Minibinder mutations against a Sphingomonas DUF6894 family protein

The target is a DUF6894 family protein from an unclassified Sphingomonas, possibly a single domain of it.

Target sequence: MPNYVFRVRTPDNVSHRVQRDELPDLDAAMARAQRFARTLVRNPARRGNREIGGTVDVEIADRAIARLLLSEVAHQIS

Starting binder sequence: MSRELLEKFLSEVKRLLRKYRRLERNLSIRIEVNPGSLSFEIVYRKDPDRPPGASAGESIYFATVTPSNLKNIVDEIDDFLEELQ

Modelled complex:
Amino acid sequence: MPNYVFRVRTPDNVSHRVQRDELPDLDAAMARAQRFARTLVRNPARRGNREIGGTVDVEIADRAIARLLLSEVAHQIS
Amino acid sequence: MSRELLEKFLSEVKRLLRKYRRLERNLSIRIEVNPGSLSFEIVYRKDPDRPPGASAGESIYFATVTPSNLKNIVDEIDDFLEELQ
Repeated sequence: MPNYVFRVRTPDNVSHRVQRDELPDLDAAMARAQRFARTLVRNPARRGNREIGGTVDVEIADRAIARLLLSEVAHQIS
Repeated sequence: MSRELLEKFLSEVKRLLRKYRRLERNLSIRIEVNPGSLSFEIVYRKDPDRPPGASAGESIYFATVTPSNLKNIVDEIDDFLEELQ
């Protein structure tokens, strides 16, 4: 199973999240990334004023193959 | 000034580790003390018995901690750990 990396970047670059998983294919990786992005969007409301952009990148072999914009995800679920 | 920042941050990290004690055996923490800041890393491994560098089931949070962002960083660590439960 391919090893996918999910990298969260904030606009200010103060903090950084990385998650690594073995998943069967790109469809599984994209589903995981969408779920991850939705969770990240909901958490800023819990912390108050953190309503920023940022991205979730899906990577394989150190190459970004997809990118989710958190501002667009937030718009889709509001 | 580094001592005060470190003591405050460690107090918060201890509180979070008690809150998320189910994760304790899965977590590794590294704190580096610099002039005016801390470099913080926390790593979750789904299988803590695997050799370091194994990538499956691994989640990492990094941050530079300063007096001005301490509260925000603690909140981010809390969120990171909550998502792993």

Every structure and every effect on binding described here comes from computation, not experiment.

1. The starting binder, the first reference, receives I73V, E82D and E83M in helix 3. Ile73 grazes target Val14, Glu82 has no lasting contact, and Glu83 forms a salt bridge with target Arg17 and rests against Thr39. Relative to the reference, the mutant is predicted to bind worse, and it is dropped. It cannot be placed reliably on the target. Losing the salt bridge may be responsible, but the three mutations are not separated.

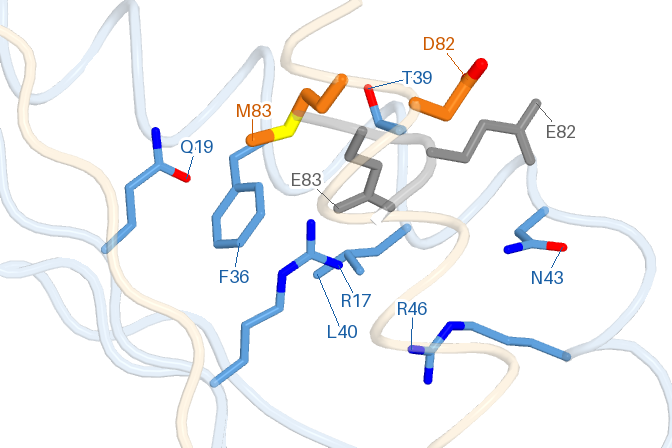
E83M and E82D near target Arg17, Thr39 and Asn43, with old side chains gray, new ones orange and target residues blue. Each close-up shows one of several predicted models, with close polar atoms joined by dashes; the text goes by what most predictions agree on, which may be fewer bonds.

2. G57L and Y61R change strand 3, and A63P the following loop. Gly57 pairs backbone to backbone with target Arg20, Tyr61 lies against target Ser15 and Arg17, and Ala63 also touches Ser15. Predicted affinity is higher, and this mutant becomes the reference. The binder shifts on the target: Leu57 keeps the backbone bond and adds packing against Arg20, Arg61 pairs with target His16, and Pro63 rests on that histidine. The backbones of binder Pro52 and Ser55 now reach Arg20, while binder Glu58 leaves it for target Gln19. The realigned strand probably fits better.

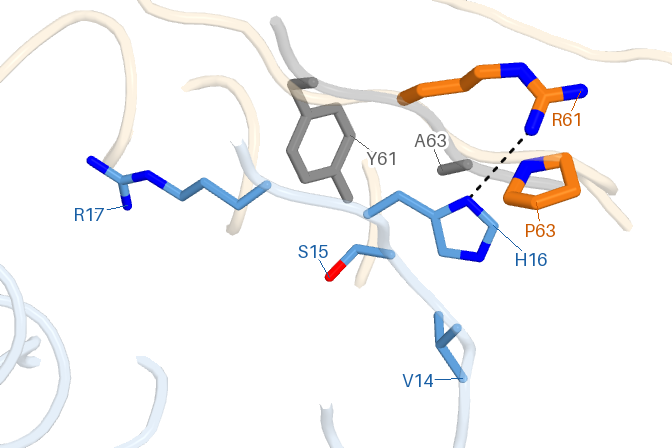
Y61R and A63P beside target Ser15, His16 and Arg17.

3. S55Y alters the loop before strand 3, where the Ser55 backbone hydrogen-bonds to target Arg20. With this mutation, the binder is predicted to hold the target far more loosely, so serine stays. No dependable pose emerges. A bulky ring may disfavor the loop shape that presents the backbone to Arg20.

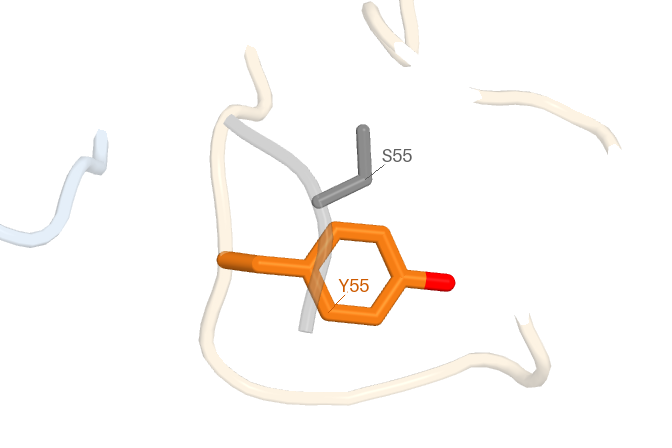
S55Y, with no target residue close enough to be drawn.

4. P63A restores alanine where Pro63 sits against target His16. Compared with the reference, the mutant is expected to bind more weakly, and proline is kept. Ala63 gains a backbone bond with target Val14, but other contacts disappear, including the salt bridge from binder Glu76 to target Arg46. The rigid proline ring may set the end of the strand in a way that supports the wider interface.

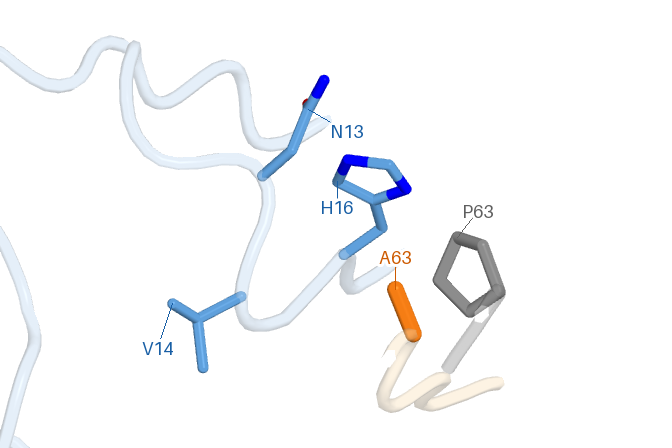
P63A near target Asn13, Val14 and His16.

5. L57G removes the side chain of Leu57, which both packs against target Arg20 and pairs with its backbone. As a result, computed affinity decreases, and leucine is retained. Gly57 keeps the pairing, but the packing goes, as do the bonds from binder Pro52 and Ser55 to Arg20. Leucine probably supports the long arginine side chain and steadies the strand better than flexible glycine.

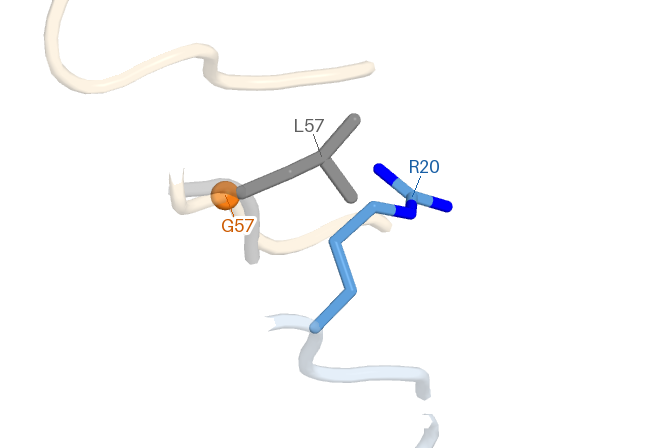
L57G beside target Arg20.

6. F62T, P63S and D79Q span strand 3, the next loop and helix 3. Phe62 touches target Ser15, Pro63 touches target His16, and Asp79 contacts target Asn43 and the Ala45 backbone. This mutant is expected to bind worse than the reference and is set aside. Its placement is uncertain. The result agrees with the earlier cost of replacing Pro63, though either of the other mutations could contribute.

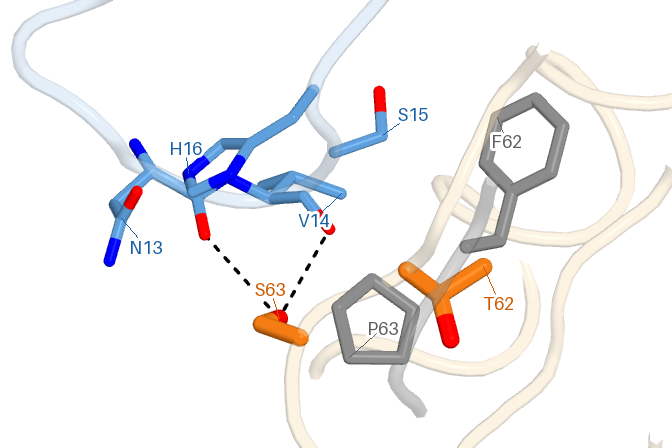
P63S and F62T near target Val14, Ser15 and His16.

7. E76W replaces Glu76 of helix 3, which hydrogen-bonds to target Ser15 and forms a salt bridge with target Arg46. Modelled affinity is far lower than that of the reference, which stands. There is no trustworthy pose to inspect. Tryptophan cannot reproduce the interactions of a carboxylate and may be too large for this site.

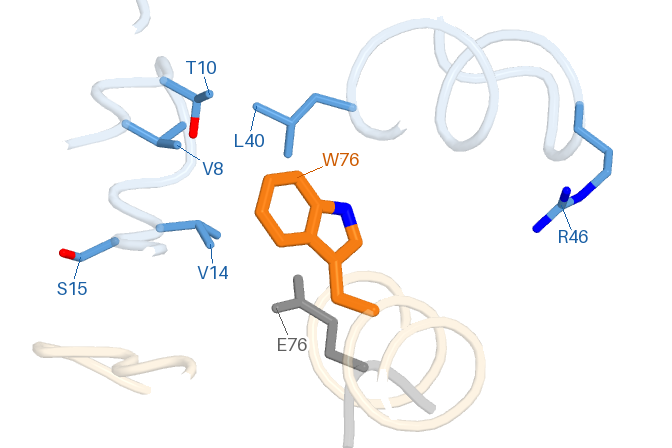
E76W among target Val14, Ser15, Leu40 and Arg46.

8. N69H changes Asn69, a helix 3 residue with no persistent target contact. With histidine in place, the binder is predicted to bind more tightly and becomes the reference. His69 and binder Phe62 both gain packing against target Val14, although binder Glu76 loses its bridge to target Arg46. Better cover for the nonpolar valine seems to outweigh that loss.

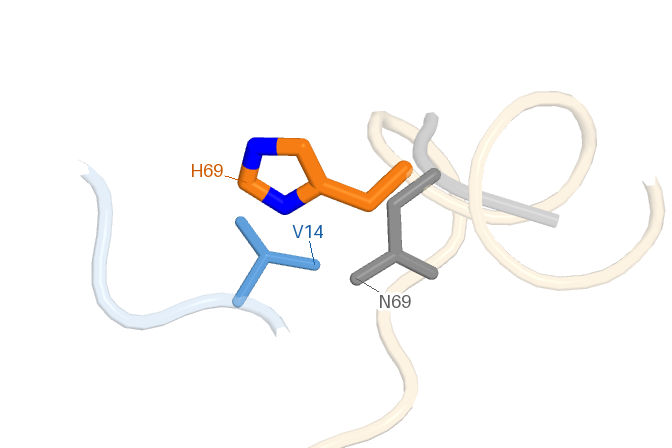
N69H beside target Val14.

9. S59E and I60L in strand 3 accompany N72R in helix 3. Ser59 pairs with the backbone of target Val18, Ile60 touches target Ser15 and Arg17, and Asn72 has no regular partner. Against the reference, the mutant is computed to bind tighter, and all three mutations carry forward. Glu59 keeps the pairing and Leu60 still meets Arg17, though binder Ser55 releases target Arg20. Arg72 forms a salt bridge with target Asp12 and lies against Val14, a plausible source of the gain that this mutant does not isolate.

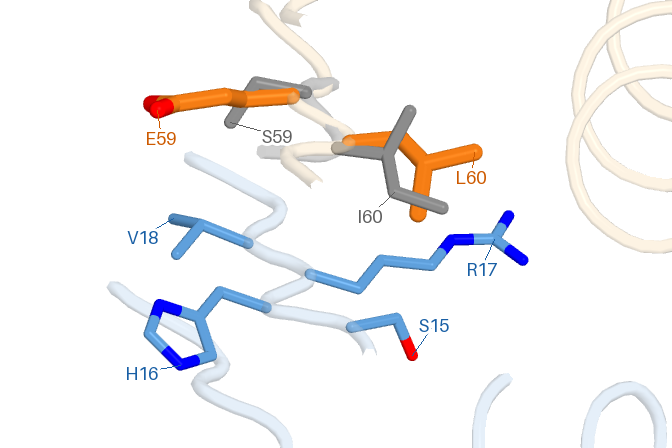
S59E and I60L along target Ser15, His16, Arg17 and Val18.

10. L57M, E58K and F62L all fall in strand 3. Leu57 holds target Arg20, Glu58 forms a salt bridge with target Arg17 and a hydrogen bond with Gln19, and Phe62 covers target Val14 and Ser15. Predicted affinity decreases sharply, and none is kept. The model finds no convincing pose. Lysine near Arg17 would turn attraction into repulsion, and the other mutations may loosen packing.

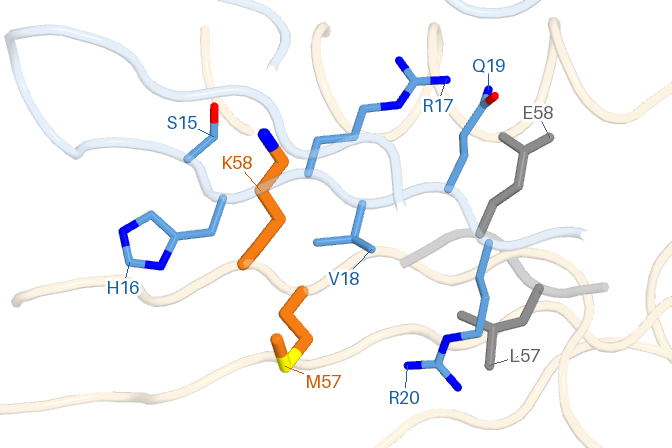
E58K and L57M, with the mutant laid onto the reference pose beside target Arg17, Gln19 and Arg20.

11. L57Q, R72G and E83K affect strand 3 and helix 3. Leu57 sits against target Arg20, Arg72 engages target Asp12 and Val14, and Glu83 bridges to target Arg17 while contacting Thr39 and Asn43. Relative to the reference, the mutant is predicted to bind far worse, and it is discarded. Its position on the target is unresolved. Removing two salt bridges, one by charge reversal, is a likely cause, but the individual costs are unknown.

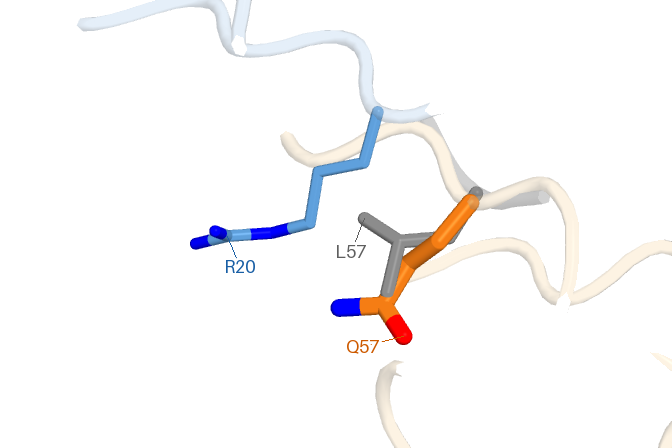
L57Q beside target Arg20.

12. A54S adds a hydroxyl to Ala54, a loop residue without a consistent target contact. Expected affinity is similar to that of the reference, which keeps alanine. Ser54 finds no stable partner either, which may explain why this small change matters so little.

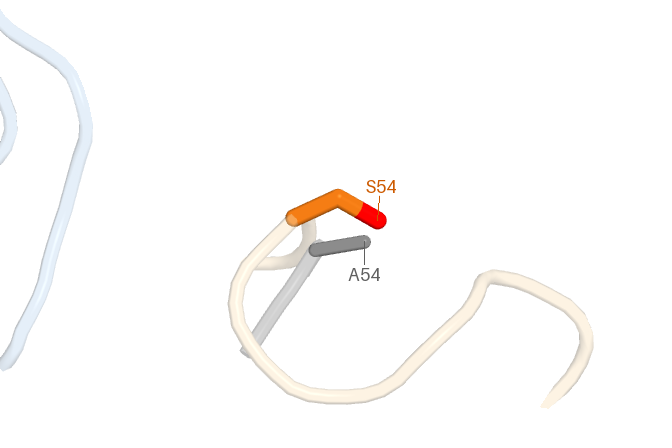
A54S, with no target residue near enough to be shown.

13. E58L replaces Glu58, the strand 3 partner of target Arg17 and Gln19. Once leucine is there, the binder is predicted to bind far more loosely, so glutamate remains. The mutant adopts a different pose, with Leu58 only brushing target Ser15, His16 and Arg17. This single mutation suggests that the site needs a charged hydrogen-bond acceptor, consistent with mutant 10.

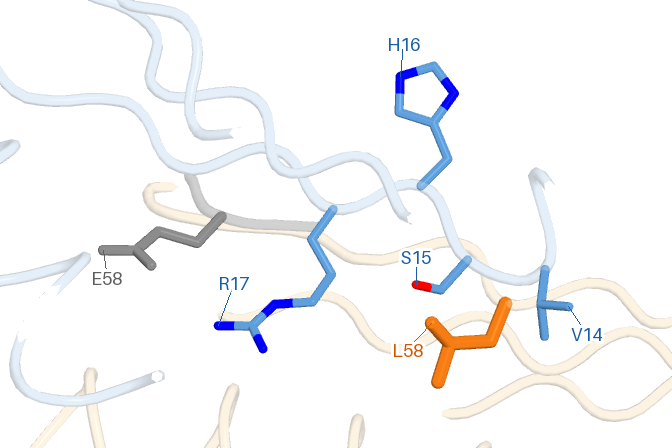
E58L near target Ser15, His16 and Arg17, with the reference binder laid onto the mutant's pose.

14. L57E, R61N and F62P change strand 3, where Leu57 pairs with target Arg20, Arg61 pairs with target His16, and Phe62 covers target Val14 and Ser15. Versus the reference, the mutant is modelled as a much weaker binder and is not retained. In its altered pose, Glu57 pairs with target Val18 and forms a salt bridge with Arg20, Asn61 pairs with Val14, and Pro62 scarcely reaches that valine. Proline lacks a backbone NH and suits strands poorly, so it may help push the pairing out of register.

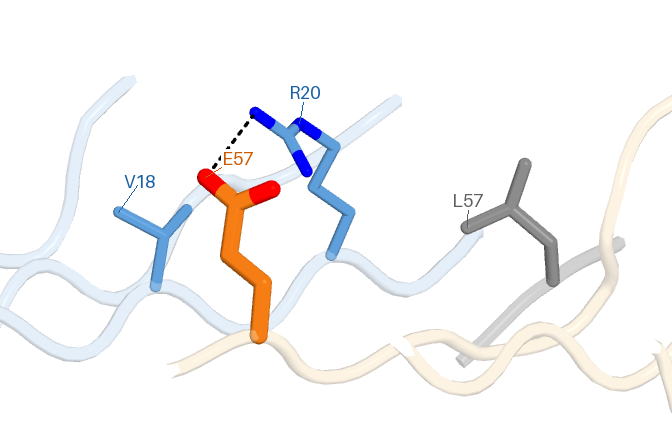
L57E near target Val18 and Arg20, with the reference binder laid onto the mutant's pose.

15. S55G trims loop residue Ser55, which at this stage has no lasting target contact. As a result, predicted affinity increases, and the mutant becomes the reference. The Gly55 backbone regains the hydrogen bond to target Arg20, while binder Glu83 loses one to target Asn43. Glycine probably lets the loop bend toward Arg20 more readily than serine or the bulky tyrosine of mutant 3.

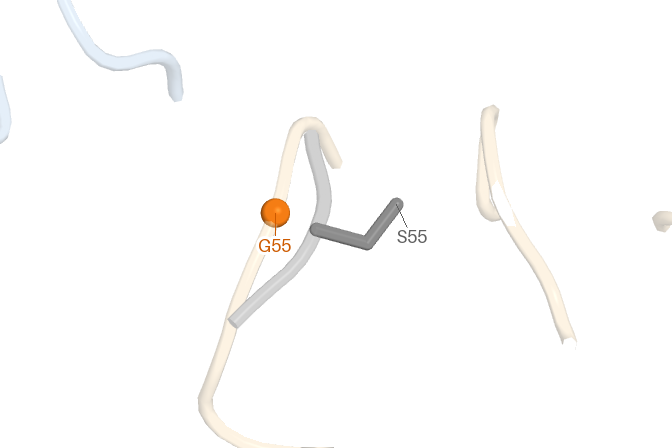
S55G, with no target residue within drawing range.

16. R72N returns asparagine to helix 3, where Arg72 bridges to target Asp12 and lies against Val14. Relative to the reference, the mutant is predicted to bind worse, and arginine stays. Asn72 only skims target Arg50, and binder His69 also loses Val14. This reversal supports a role for Arg72 in mutant 9, likely through both its charge and its reach.

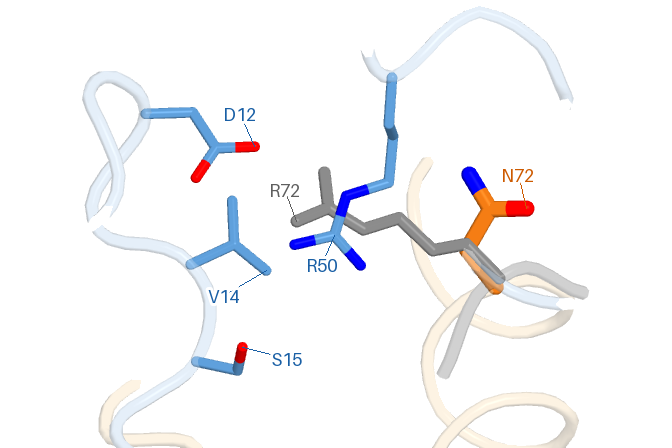
R72N near target Asp12, Val14 and Arg50.

17. G53R and A56Y in the loop join E59M in strand 3. Gly53 lightly touches target Arg20, Ala56 rests on target Asp21, and Glu59 pairs with the backbone of target Val18. Computed affinity falls steeply, leaving the reference unchanged. No reliable pose is available to explain this. Larger side chains may distort the loop, as suspected for S55Y, but E59M could also contribute.

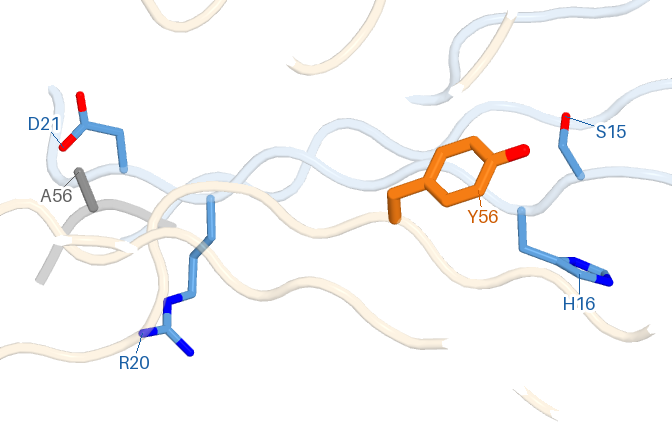
A56Y, with the mutant laid onto the reference pose near target Arg20 and Asp21.

The best design is mutant 15, which is predicted to bind far better than the starting binder and has a confidently modelled interface. It carries S55G, G57L, S59E, I60L, Y61R, A63P, N69H and N72R.

Final binder sequence: MSRELLEKFLSEVKRLLRKYRRLERNLSIRIEVNPGSLSFEIVYRKDPDRPPGAGALEELRFPTVTPSHLKRIVDEIDDFLEELQ

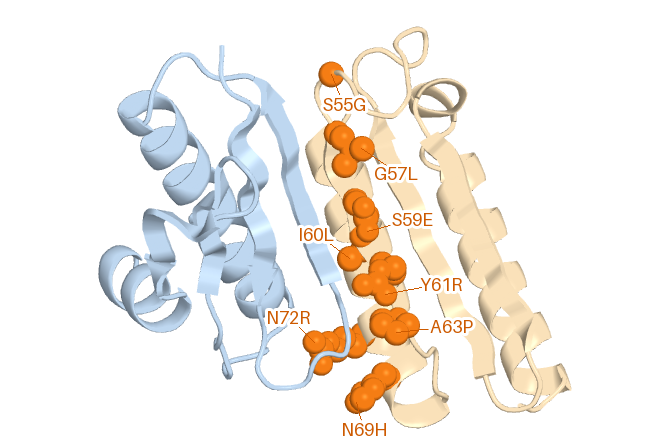
The whole final complex, with the target pale blue, the binder pale orange and side chains that differ from the start as orange spheres.

The predictions favor a binder strand whose positions 57, 59 and 61 pair with the backbone of target Arg20, Val18 and His16. Single mutations support leucine at 57 to pack against Arg20, glutamate at 58 to meet target Arg17 and Gln19, and proline at 63 against His16. The preceding loop does best with small residues, especially glycine at 55. The side chains at 59, 60, 61 and 62 change only in combinations, so their preferences are less certain.

Around target Val14, the predictions favor cover from binder Phe62, His69 and Arg72, with the arginine also reaching target Asp12. Further along helix 3, the contacting residues are mostly acidic: Glu76 bonds to target Ser15, Asp75 and Asp79 face the basic patch of target Arg46 and Arg47, and Glu83 rests on target Thr39. The changes to avoid are bulky rings at binder positions 55 and 76 and loss of the carboxylate at 58. Combined mutations also caution against proline within the strand and against replacing Glu83.